Biochemist: The target is a SnoaL-like domain-containing protein from Gammaproteobacteria.

Target sequence: MLNVLFDNYIEAVIEKSPSKLASLFCDDGILKLPFRTGRPIIEGNSNILEHYLASFGQAPLVFVSIEDVEIYDTADCDTFIIEYRLNGKTLPEKRGFYCLYINVFKVKNGKIKELHDYEDVLNRELILLNN

Starting antibody Fv, numbered sequentially along each chain: VH: QVQLQQSGPELVKPGASVKISCKASGYSYINKYVSWVKQRPGEGPEWIGRIHLDEGDASSTGKFKDKATLTADKSSNTAYIHLSSLTSEDSAVYFCARDHPNKGLDYWGQGTTLTVSS VL: DIQMTQSPASLSASVGEAVTITCRLSENVNMKLAWYQQKQGKSPQLLVYRASYLEEGVPSRFSGSGSGTQFSLKINSLQPEDFGTYYCQHFKSYPYTFGGGTKLEIK

In silico complex, binder last:
Amino acid sequence: MLNVLFDNYIEAVIEKSPSKLASLFCDDGILKLPFRTGRPIIEGNSNILEHYLASFGQAPLVFVSIEDVEIYDTADCDTFIIEYRLNGKTLPEKRGFYCLYINVFKVKNGKIKELHDYEDVLNRELILLNN
Amino acid sequence: QVQLQQSGPELVKPGASVKISCKASGYSYINKYVSWVKQRPGEGPEWIGRIHLDEGDASSTGKFKDKATLTADKSSNTAYIHLSSLTSEDSAVYFCARDHPNKGLDYWGQGTTLTVSS
Amino acid sequence: DIQMTQSPASLSASVGEAVTITCRLSENVNMKLAWYQQKQGKSPQLLVYRASYLEEGVPSRFSGSGSGTQFSLKINSLQPEDFGTYYCQHFKSYPYTFGGGTKLEIK
């Protein structure tokens, strides 16, 4: 269950697909972005979809692969932590970059009930400025 | 489904070069790496390196860096391994396999037998 | 390179018996360990990934276990199609390395 959910999550991220990403959340799912300005908390599947539609629409970059995946179980059997490196290239120059992630997944019935997405925000902004 | 179809057997002379192909179909966006593995008769598999099918980024072990060159053709979704300066030590079955970030090598090609005759 | 010591190198067993194959590693691979079955003249096939998860279509008589630097593959109630060679492999870091193999033969 966990491996399939994570594979689907990463596939949706690499494809930059807001509808695939949102479909992985419960109807009352929660997305938290603690390292983003304002530390947004996005509640409900439709609001999560709207968030992903906005965030994927602007960056001139492609995602290529992930690596350095680490999966940590917790004392709560429905909560786990994943670290990974997301590799990409800028457009149009195709310069390589990567961002590091720590994601806390809280799962219910094979869907994401709550996701804490710790993105390397500073590095991402520097990549976009140096394009 | 993911399928990896390799080119047919090769019989070559020492000192020659050979290029083995691996055509991927059914590939998802998750990672797109193909690994190459060498297996001599009676021995275990040995990992050579990997290549990204879309971006062409490749790496190999130091043991194989002067022996094997990995390339890919995005339009045909095909990975290649070019083996140079062949000796009898290069006689083996060569496999390609999908390099999945959570499973390791989860789908394998059928293998290509390379025979370097003295 | 991560060294992998697989034992036994060969094993004879009868249909219906249970067998266990072990793999010891020179360092912790954080559960990034796979088991493969290879029939003579064929490519390896993934049986188990992340030490204990069965690949789709693999019979439940196969099970993987272990942690840290020591891992096992168990086959309960051997079937005729289970005879072949088994390899452990880590995928924590490059280069990937394989165990030396265990040849499982009918007794």

Every structure and outcome here comes from a prediction model, and none is measured in an assay.

The first mutant takes H:Asn31 to Ser, H:Tyr33 to Glu and H:Asp57 to Ser. What do those residues touch?

Structural biologist: H: and L: mark the heavy and light chains; unprefixed residues are the target's. H:Asn31 and H:Tyr33 lie against Ser65, H:Asn31 also hydrogen-bonds to the Ile66 backbone, and H:Asp57 forms a salt bridge with Lys89. The mutant ranks far worse than the starting design, which remains our reference. The model cannot place it reliably, perhaps because strand contacts and a charge pair go together.

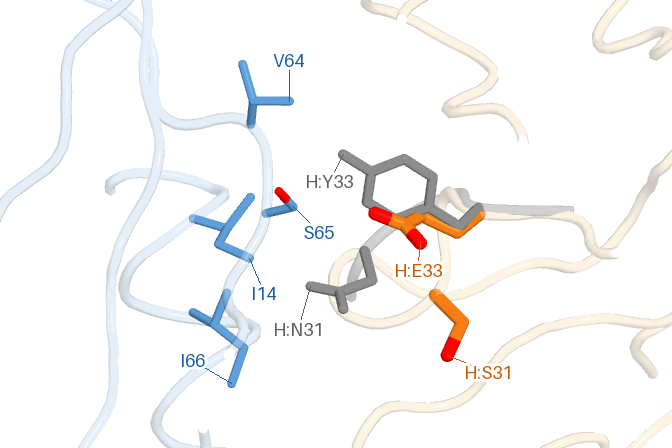
H:Asn31 to Ser and H:Tyr33 to Glu, overlaid on the earlier pose near Val64, Ser65 and Ile66, with old side chains gray, new ones orange and target residues blue. In every panel, a dashed line is a polar contact in that particular model; the text follows the consensus of the predictions, so the two can differ.

Biochemist: What about H:Pro101 to Tyr, H:Asn102 to Leu and L:Arg50 to Tyr?

Structural biologist: The proline rests on Ile66, the asparagine grazes Val69, and the arginine leans on Ile71. This combination is predicted to bind better and becomes the reference. H:Tyr101 covers Phe6, Ile66 and Val69 and hydrogen-bonds to Asp7. H:Leu102 meets Asn3 and Ile71, while L:Tyr50 adds a bond to the Ile71 backbone. Covering this hydrophobic patch plausibly outweighs H:Asn31 losing its strand contacts.

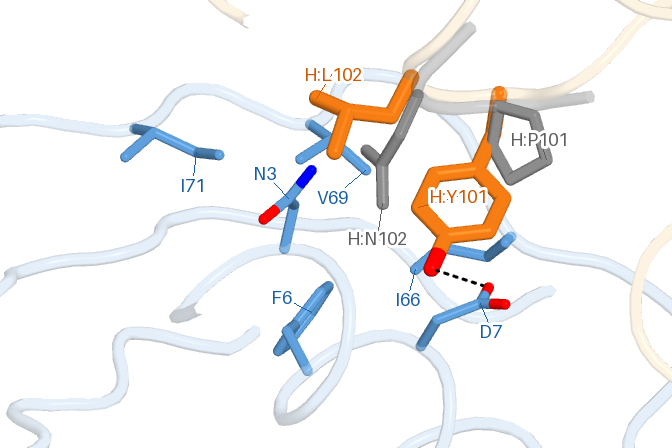
H:Pro101 to Tyr and H:Asn102 to Leu, among Phe6, Asp7, Ile66, Val69 and Ile71.

Biochemist: Next come H:Ile30 to Trp, H:Tyr101 to His, L:Tyr50 to Leu and L:Lys92 to Asn.

Structural biologist: H:Ile30 sits against helix residues Ile10, Glu11 and Ile14, the tyrosines hold the patch, and L:Lys92 skims Glu70. The result is far inferior by the score, with no dependable pose. Tryptophan may crowd the helix, but both tyrosines disappear too.

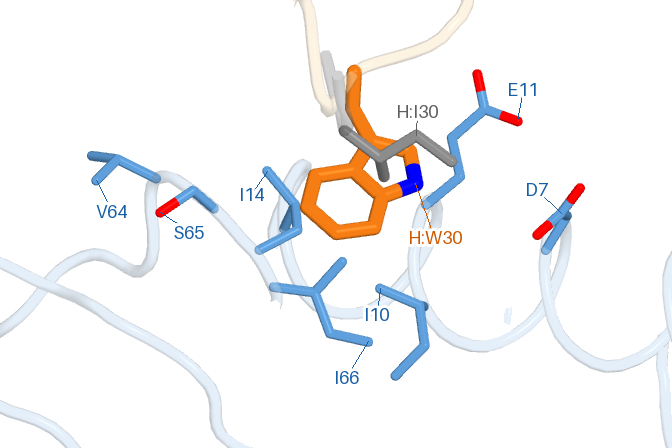
H:Ile30 to Trp beside Ile10, Glu11 and Ile14.

Biochemist: And H:Tyr29 to Gln, H:Tyr101 to Ala and L:Tyr50 to Leu?

Structural biologist: H:Tyr29 contacts Ile14 and Glu15; the other tyrosines cover Ile66 and Ile71. By the model, this mutant is much less likely to bind. Glutamine shifts to Glu11 and Glu15, while alanine and leucine hardly reach the patch, suggesting they leave it underfilled.

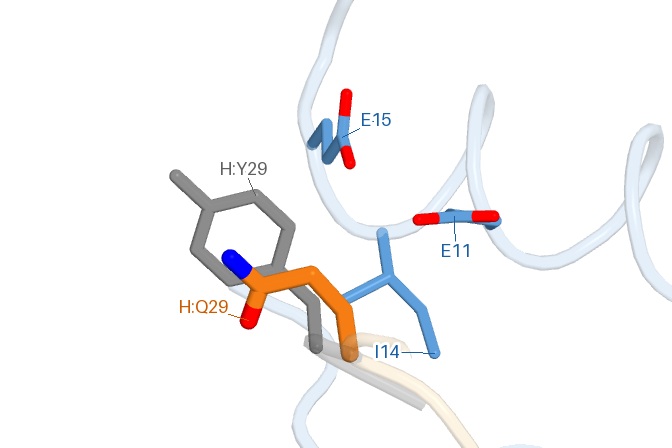
H:Tyr29 to Gln near Glu11, Ile14 and Glu15.

Biochemist: Suppose we take H:Ser28 to Arg and H:Arg50 to Leu.

Structural biologist: They only brush Glu11 and Glu67, respectively. The pair is predicted to be severely damaging, and the pose becomes uncertain. Such faint contacts don't explain that; H:Arg50 might support the antibody's own loops.

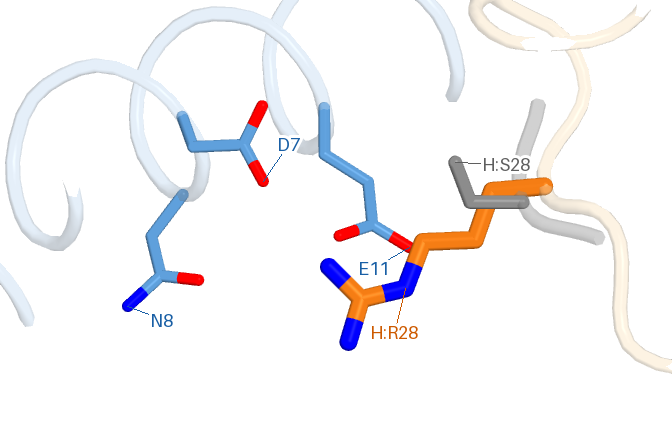
H:Ser28 to Arg, overlaid on the earlier pose near Asp7, Asn8 and Glu11.

Biochemist: How about H:Ile30 to Val, H:Tyr101 to Pro and L:Lys32 to Arg?

Structural biologist: H:Ile30 meets the helix and H:Tyr101 the patch, while L:Lys32 bonds to the Val69 backbone and pairs with Glu70. This ranks far worse. Arginine preserves those interactions and valine still touches Ile10 and Ile14, but proline misses Phe6 and Asp7, making it my main suspect.

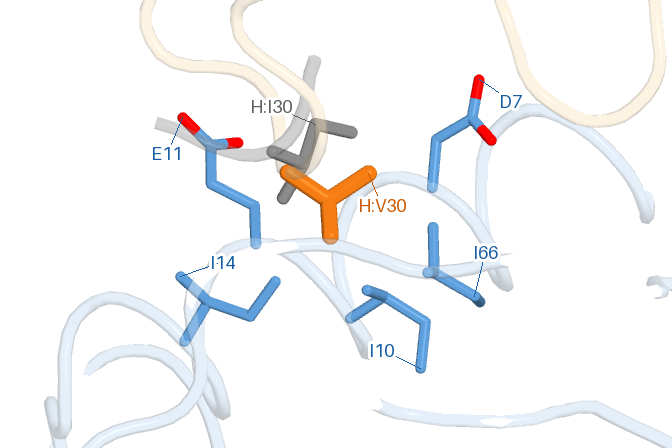
H:Ile30 to Val near Ile10, Ile14 and Ile66.

Biochemist: What happens with H:Arg50 to Gln and L:Tyr50 to Lys?

Structural biologist: The arginine is at the fringe of Glu67; the tyrosine holds Ile71 through packing and a backbone bond. The mutant is predicted to bind worse. Glutamine finds no lasting contact, lysine scarcely reaches Glu70 and Ile71, and L:Lys32 loses its Val69 bond. A flexible, charged chain probably covers Ile71 less well than a ring.

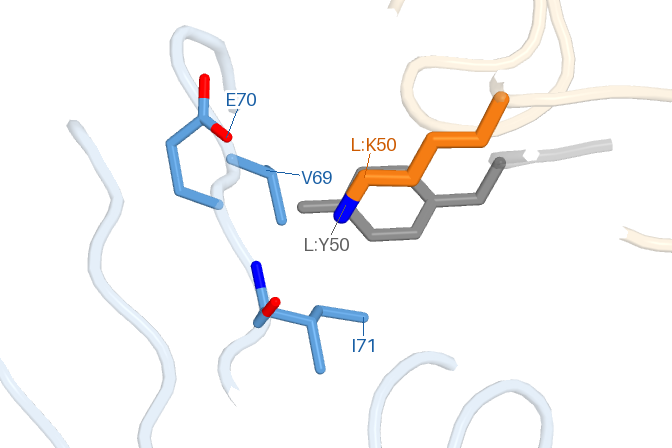
L:Tyr50 to Lys beside Val69, Glu70 and Ile71.

Biochemist: Now H:Ile30 to Thr and L:Lys32 to His?

Structural biologist: The isoleucine touches Ile10, Glu11 and Ile14, and the lysine engages Val69 and Glu70. This pair is superior by the score and is carried into the reference. Threonine keeps Ile10 and Glu11 and hydrogen-bonds to Asp7. Histidine retains the Val69 bond and both stacks against and bonds to Glu70, which gains a salt bridge from L:Lys92. Compact polar groups seem to suit these acidic edges, though either change could be responsible.

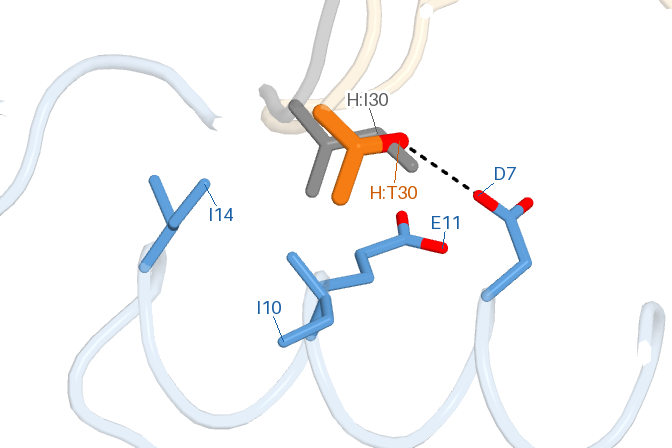
H:Ile30 to Thr near Asp7, Ile10, Glu11 and Ile14.

Biochemist: What of H:Ser28 to Thr and L:Tyr53 to Thr?

Structural biologist: The serine rests against Glu11, and the tyrosine just reaches Ile71. The changes are predicted to be tolerated, ranking about level, so the reference stands. Both threonines make only glancing contacts. H:Asn31 regains its strand contacts while H:Thr30 loses its Asp7 bond and H:Tyr29 leaves Glu15, which may balance out.

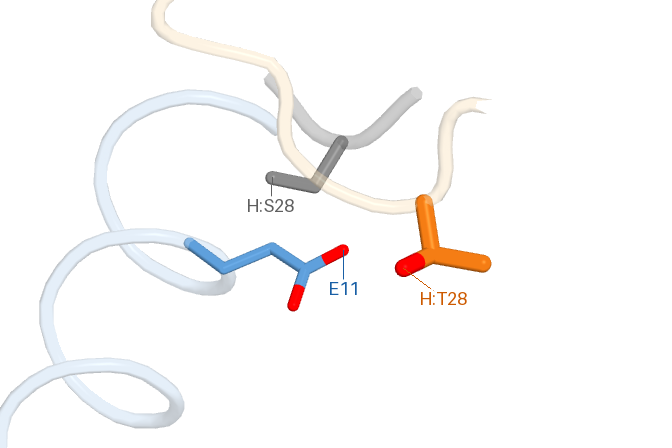
H:Ser28 to Thr beside Glu11.

Biochemist: Then H:Ser28 to Arg, H:Asn31 to Asp and H:His52 to Lys?

Structural biologist: H:Ser28 touches Glu11, H:Asn31 grazes Asp7, and H:His52 bonds to the Val64 backbone. This mutant ranks worse. Arginine gains a salt bridge to Glu11 and a bond to Asn8, but aspartate makes no stable contact and lysine loses the backbone bond. H:Glu55 also slips off Val64, and H:Thr30 drops its Asp7 bond. The new charge pair apparently cannot repay those losses.

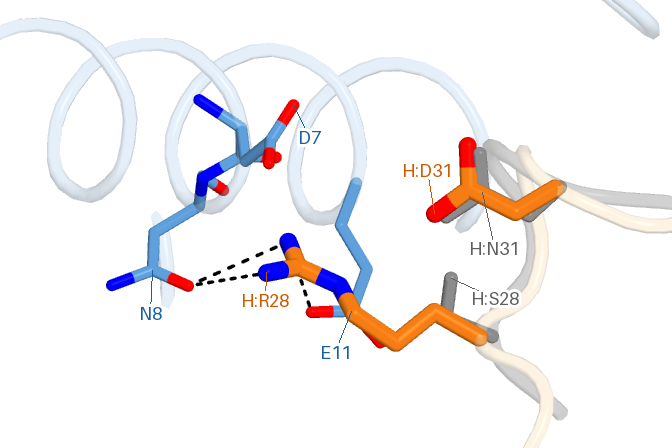
H:Ser28 to Arg and H:Asn31 to Asp near Asp7, Asn8 and Glu11.

Biochemist: Consider H:Glu55 to Asp, H:Tyr101 to Phe, L:Asn30 to Ile and L:His32 to Phe.

Structural biologist: H:Glu55 touches Val64 and pairs with Lys89, H:Tyr101 bonds to Asp7, and both light-chain residues bond to Glu70. The model rates binding much less likely and settles on no trustworthy pose. Stripping hydrogen-bonding groups from beside two target carboxylates is a plausible cause.

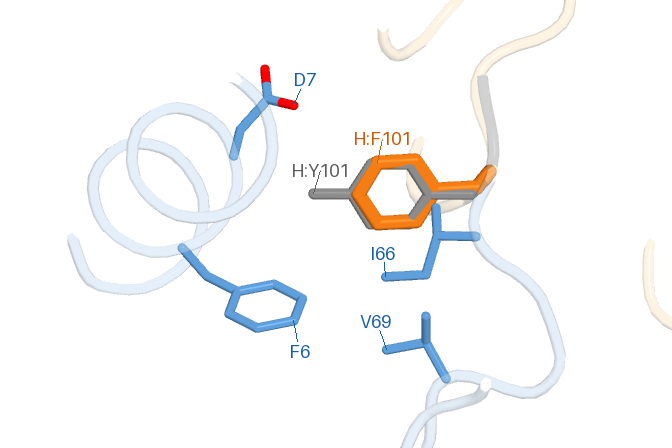
H:Tyr101 to Phe among Phe6, Asp7, Ile66 and Val69.

Biochemist: And H:Asn31 to Val, H:Tyr33 to Lys, H:Arg50 to Leu and H:Tyr101 to Leu?

Structural biologist: H:Asn31 and H:Arg50 lightly touch Asp7 and Glu67, H:Tyr33 lies on Ser65, and H:Tyr101 fills the patch. The set is predicted to be highly damaging, leaving the placement unresolved. Losing both rings may matter, but the changes cannot be separated.

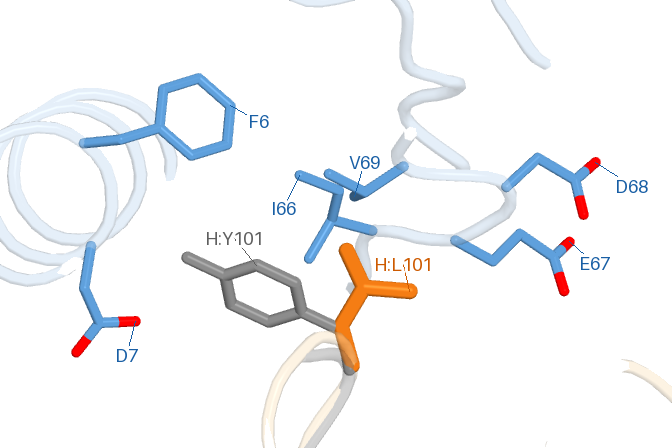
H:Tyr101 to Leu, overlaid on the earlier pose near Phe6, Asp7, Ile66 and Val69.

Biochemist: How do H:Thr30 to Trp, H:Tyr101 to Asp and L:Tyr50 to Phe fare?

Structural biologist: The threonine and H:Tyr101 both bond to Asp7, and L:Tyr50 bonds to the Ile71 backbone. The mutant is far inferior by the score and has no credible pose. Aspartate would bring negative charge to a greasy patch beside Asp7, and the other replacements lack hydroxyls.

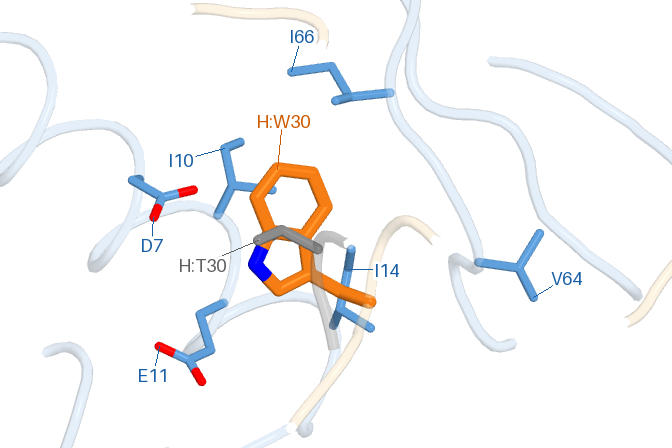
H:Thr30 to Trp near Asp7, Ile10, Glu11 and Ile14.

Biochemist: What about H:Tyr101 to Ser, L:His32 to Arg and L:Tyr50 to Phe?

Structural biologist: These residues span the patch from Phe6 through Val69 and Glu70 to Ile71. Predicted binding is far worse, again without a reliable arrangement. Serine keeps a hydroxyl but presumably lacks the tyrosine's reach and surface, although the other changes may contribute.

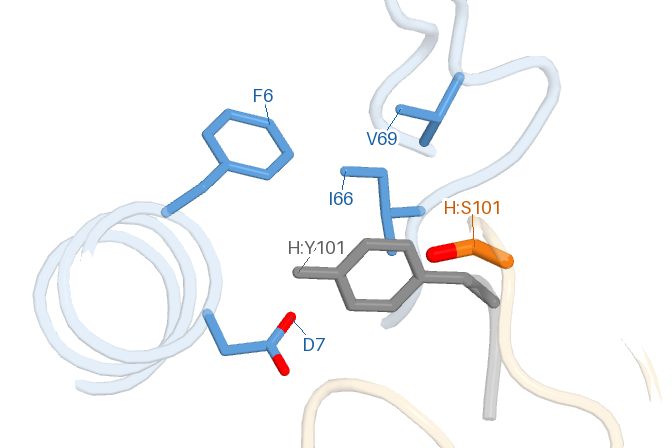
H:Tyr101 to Ser near Phe6, Asp7, Ile66 and Val69.

Biochemist: And H:Ser28 to Thr, H:Tyr29 to Ser, L:Tyr53 to Thr and L:Tyr94 to Gly?

Structural biologist: H:Ser28 meets Glu11, H:Tyr29 lies against Ile14 and Glu15, L:Tyr53 skims Ile71, and L:Tyr94 has no regular contact. The combination is predicted to be advantageous and becomes the reference. H:Thr28 stays on Glu11, and H:Ser29 hydrogen-bonds to Glu15. Since the two threonines alone make little difference, the gain probably involves that serine or the glycine, although the glycine makes no persistent target contact.

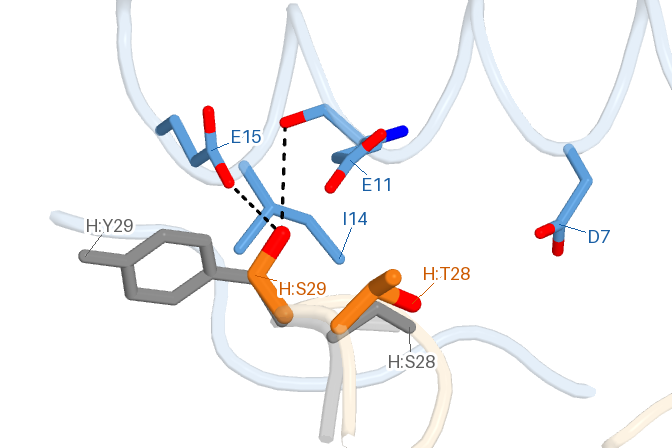
H:Tyr29 to Ser and H:Ser28 to Thr near Glu11, Ile14 and Glu15.

Biochemist: Which design is best overall?

Structural biologist: That last mutant, which ranks far better than the start and has a confidently predicted interface.

Its sequence: VH: QVQLQQSGPELVKPGASVKISCKASGYTSTNKYVSWVKQRPGEGPEWIGRIHLDEGDASSTGKFKDKATLTADKSSNTAYIHLSSLTSEDSAVYFCARDHYLKGLDYWGQGTTLTVSS VL: DIQMTQSPASLSASVGEAVTITCRLSENVNMHLAWYQQKQGKSPQLLVYYASTLEEGVPSRFSGSGSGTQFSLKINSLQPEDFGTYYCQHFKSGPYTFGGGTKLEIK

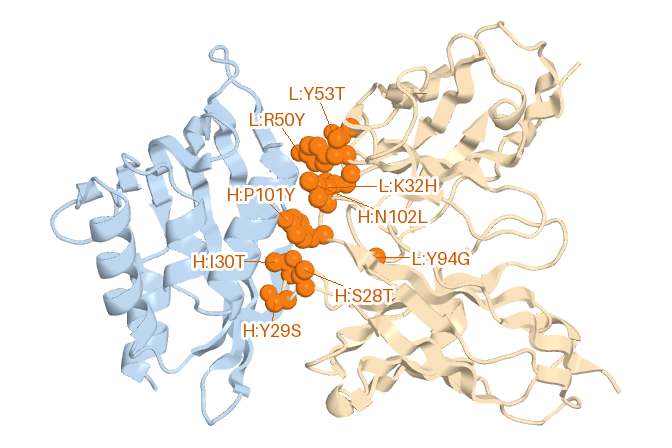
The final complex, with the target pale blue, the binder pale orange and side chains that differ from the start as orange spheres.

Biochemist: So what does this target want from a binder?

Structural biologist: The predictions favor hydrophobic cover with well-placed hydrogen bonds. H:Tyr101 spans Phe6, Ile66 and Val69 while bonding to Asp7, which H:His100 also engages. H:Leu102 and L:Tyr50 cover Ile71. Along the acidic helix, small hydroxyl side chains are favored at H:29 and H:30. Glu70 suits the hydrogen-bonding L:Asn30 and L:His32 and the positive L:Lys92. On the other flank, the best designs keep H:Tyr33 on Ser65, H:His52 at the Val64 backbone, and acidic H:Glu55 and H:Asp57 facing Lys89.

The predictions argue against replacing H:Tyr101, L:Tyr50 or H:Arg50, putting tryptophan at H:30, or removing Glu70's polar partners. Every mutant combines changes, however, so each single-position preference remains an inference.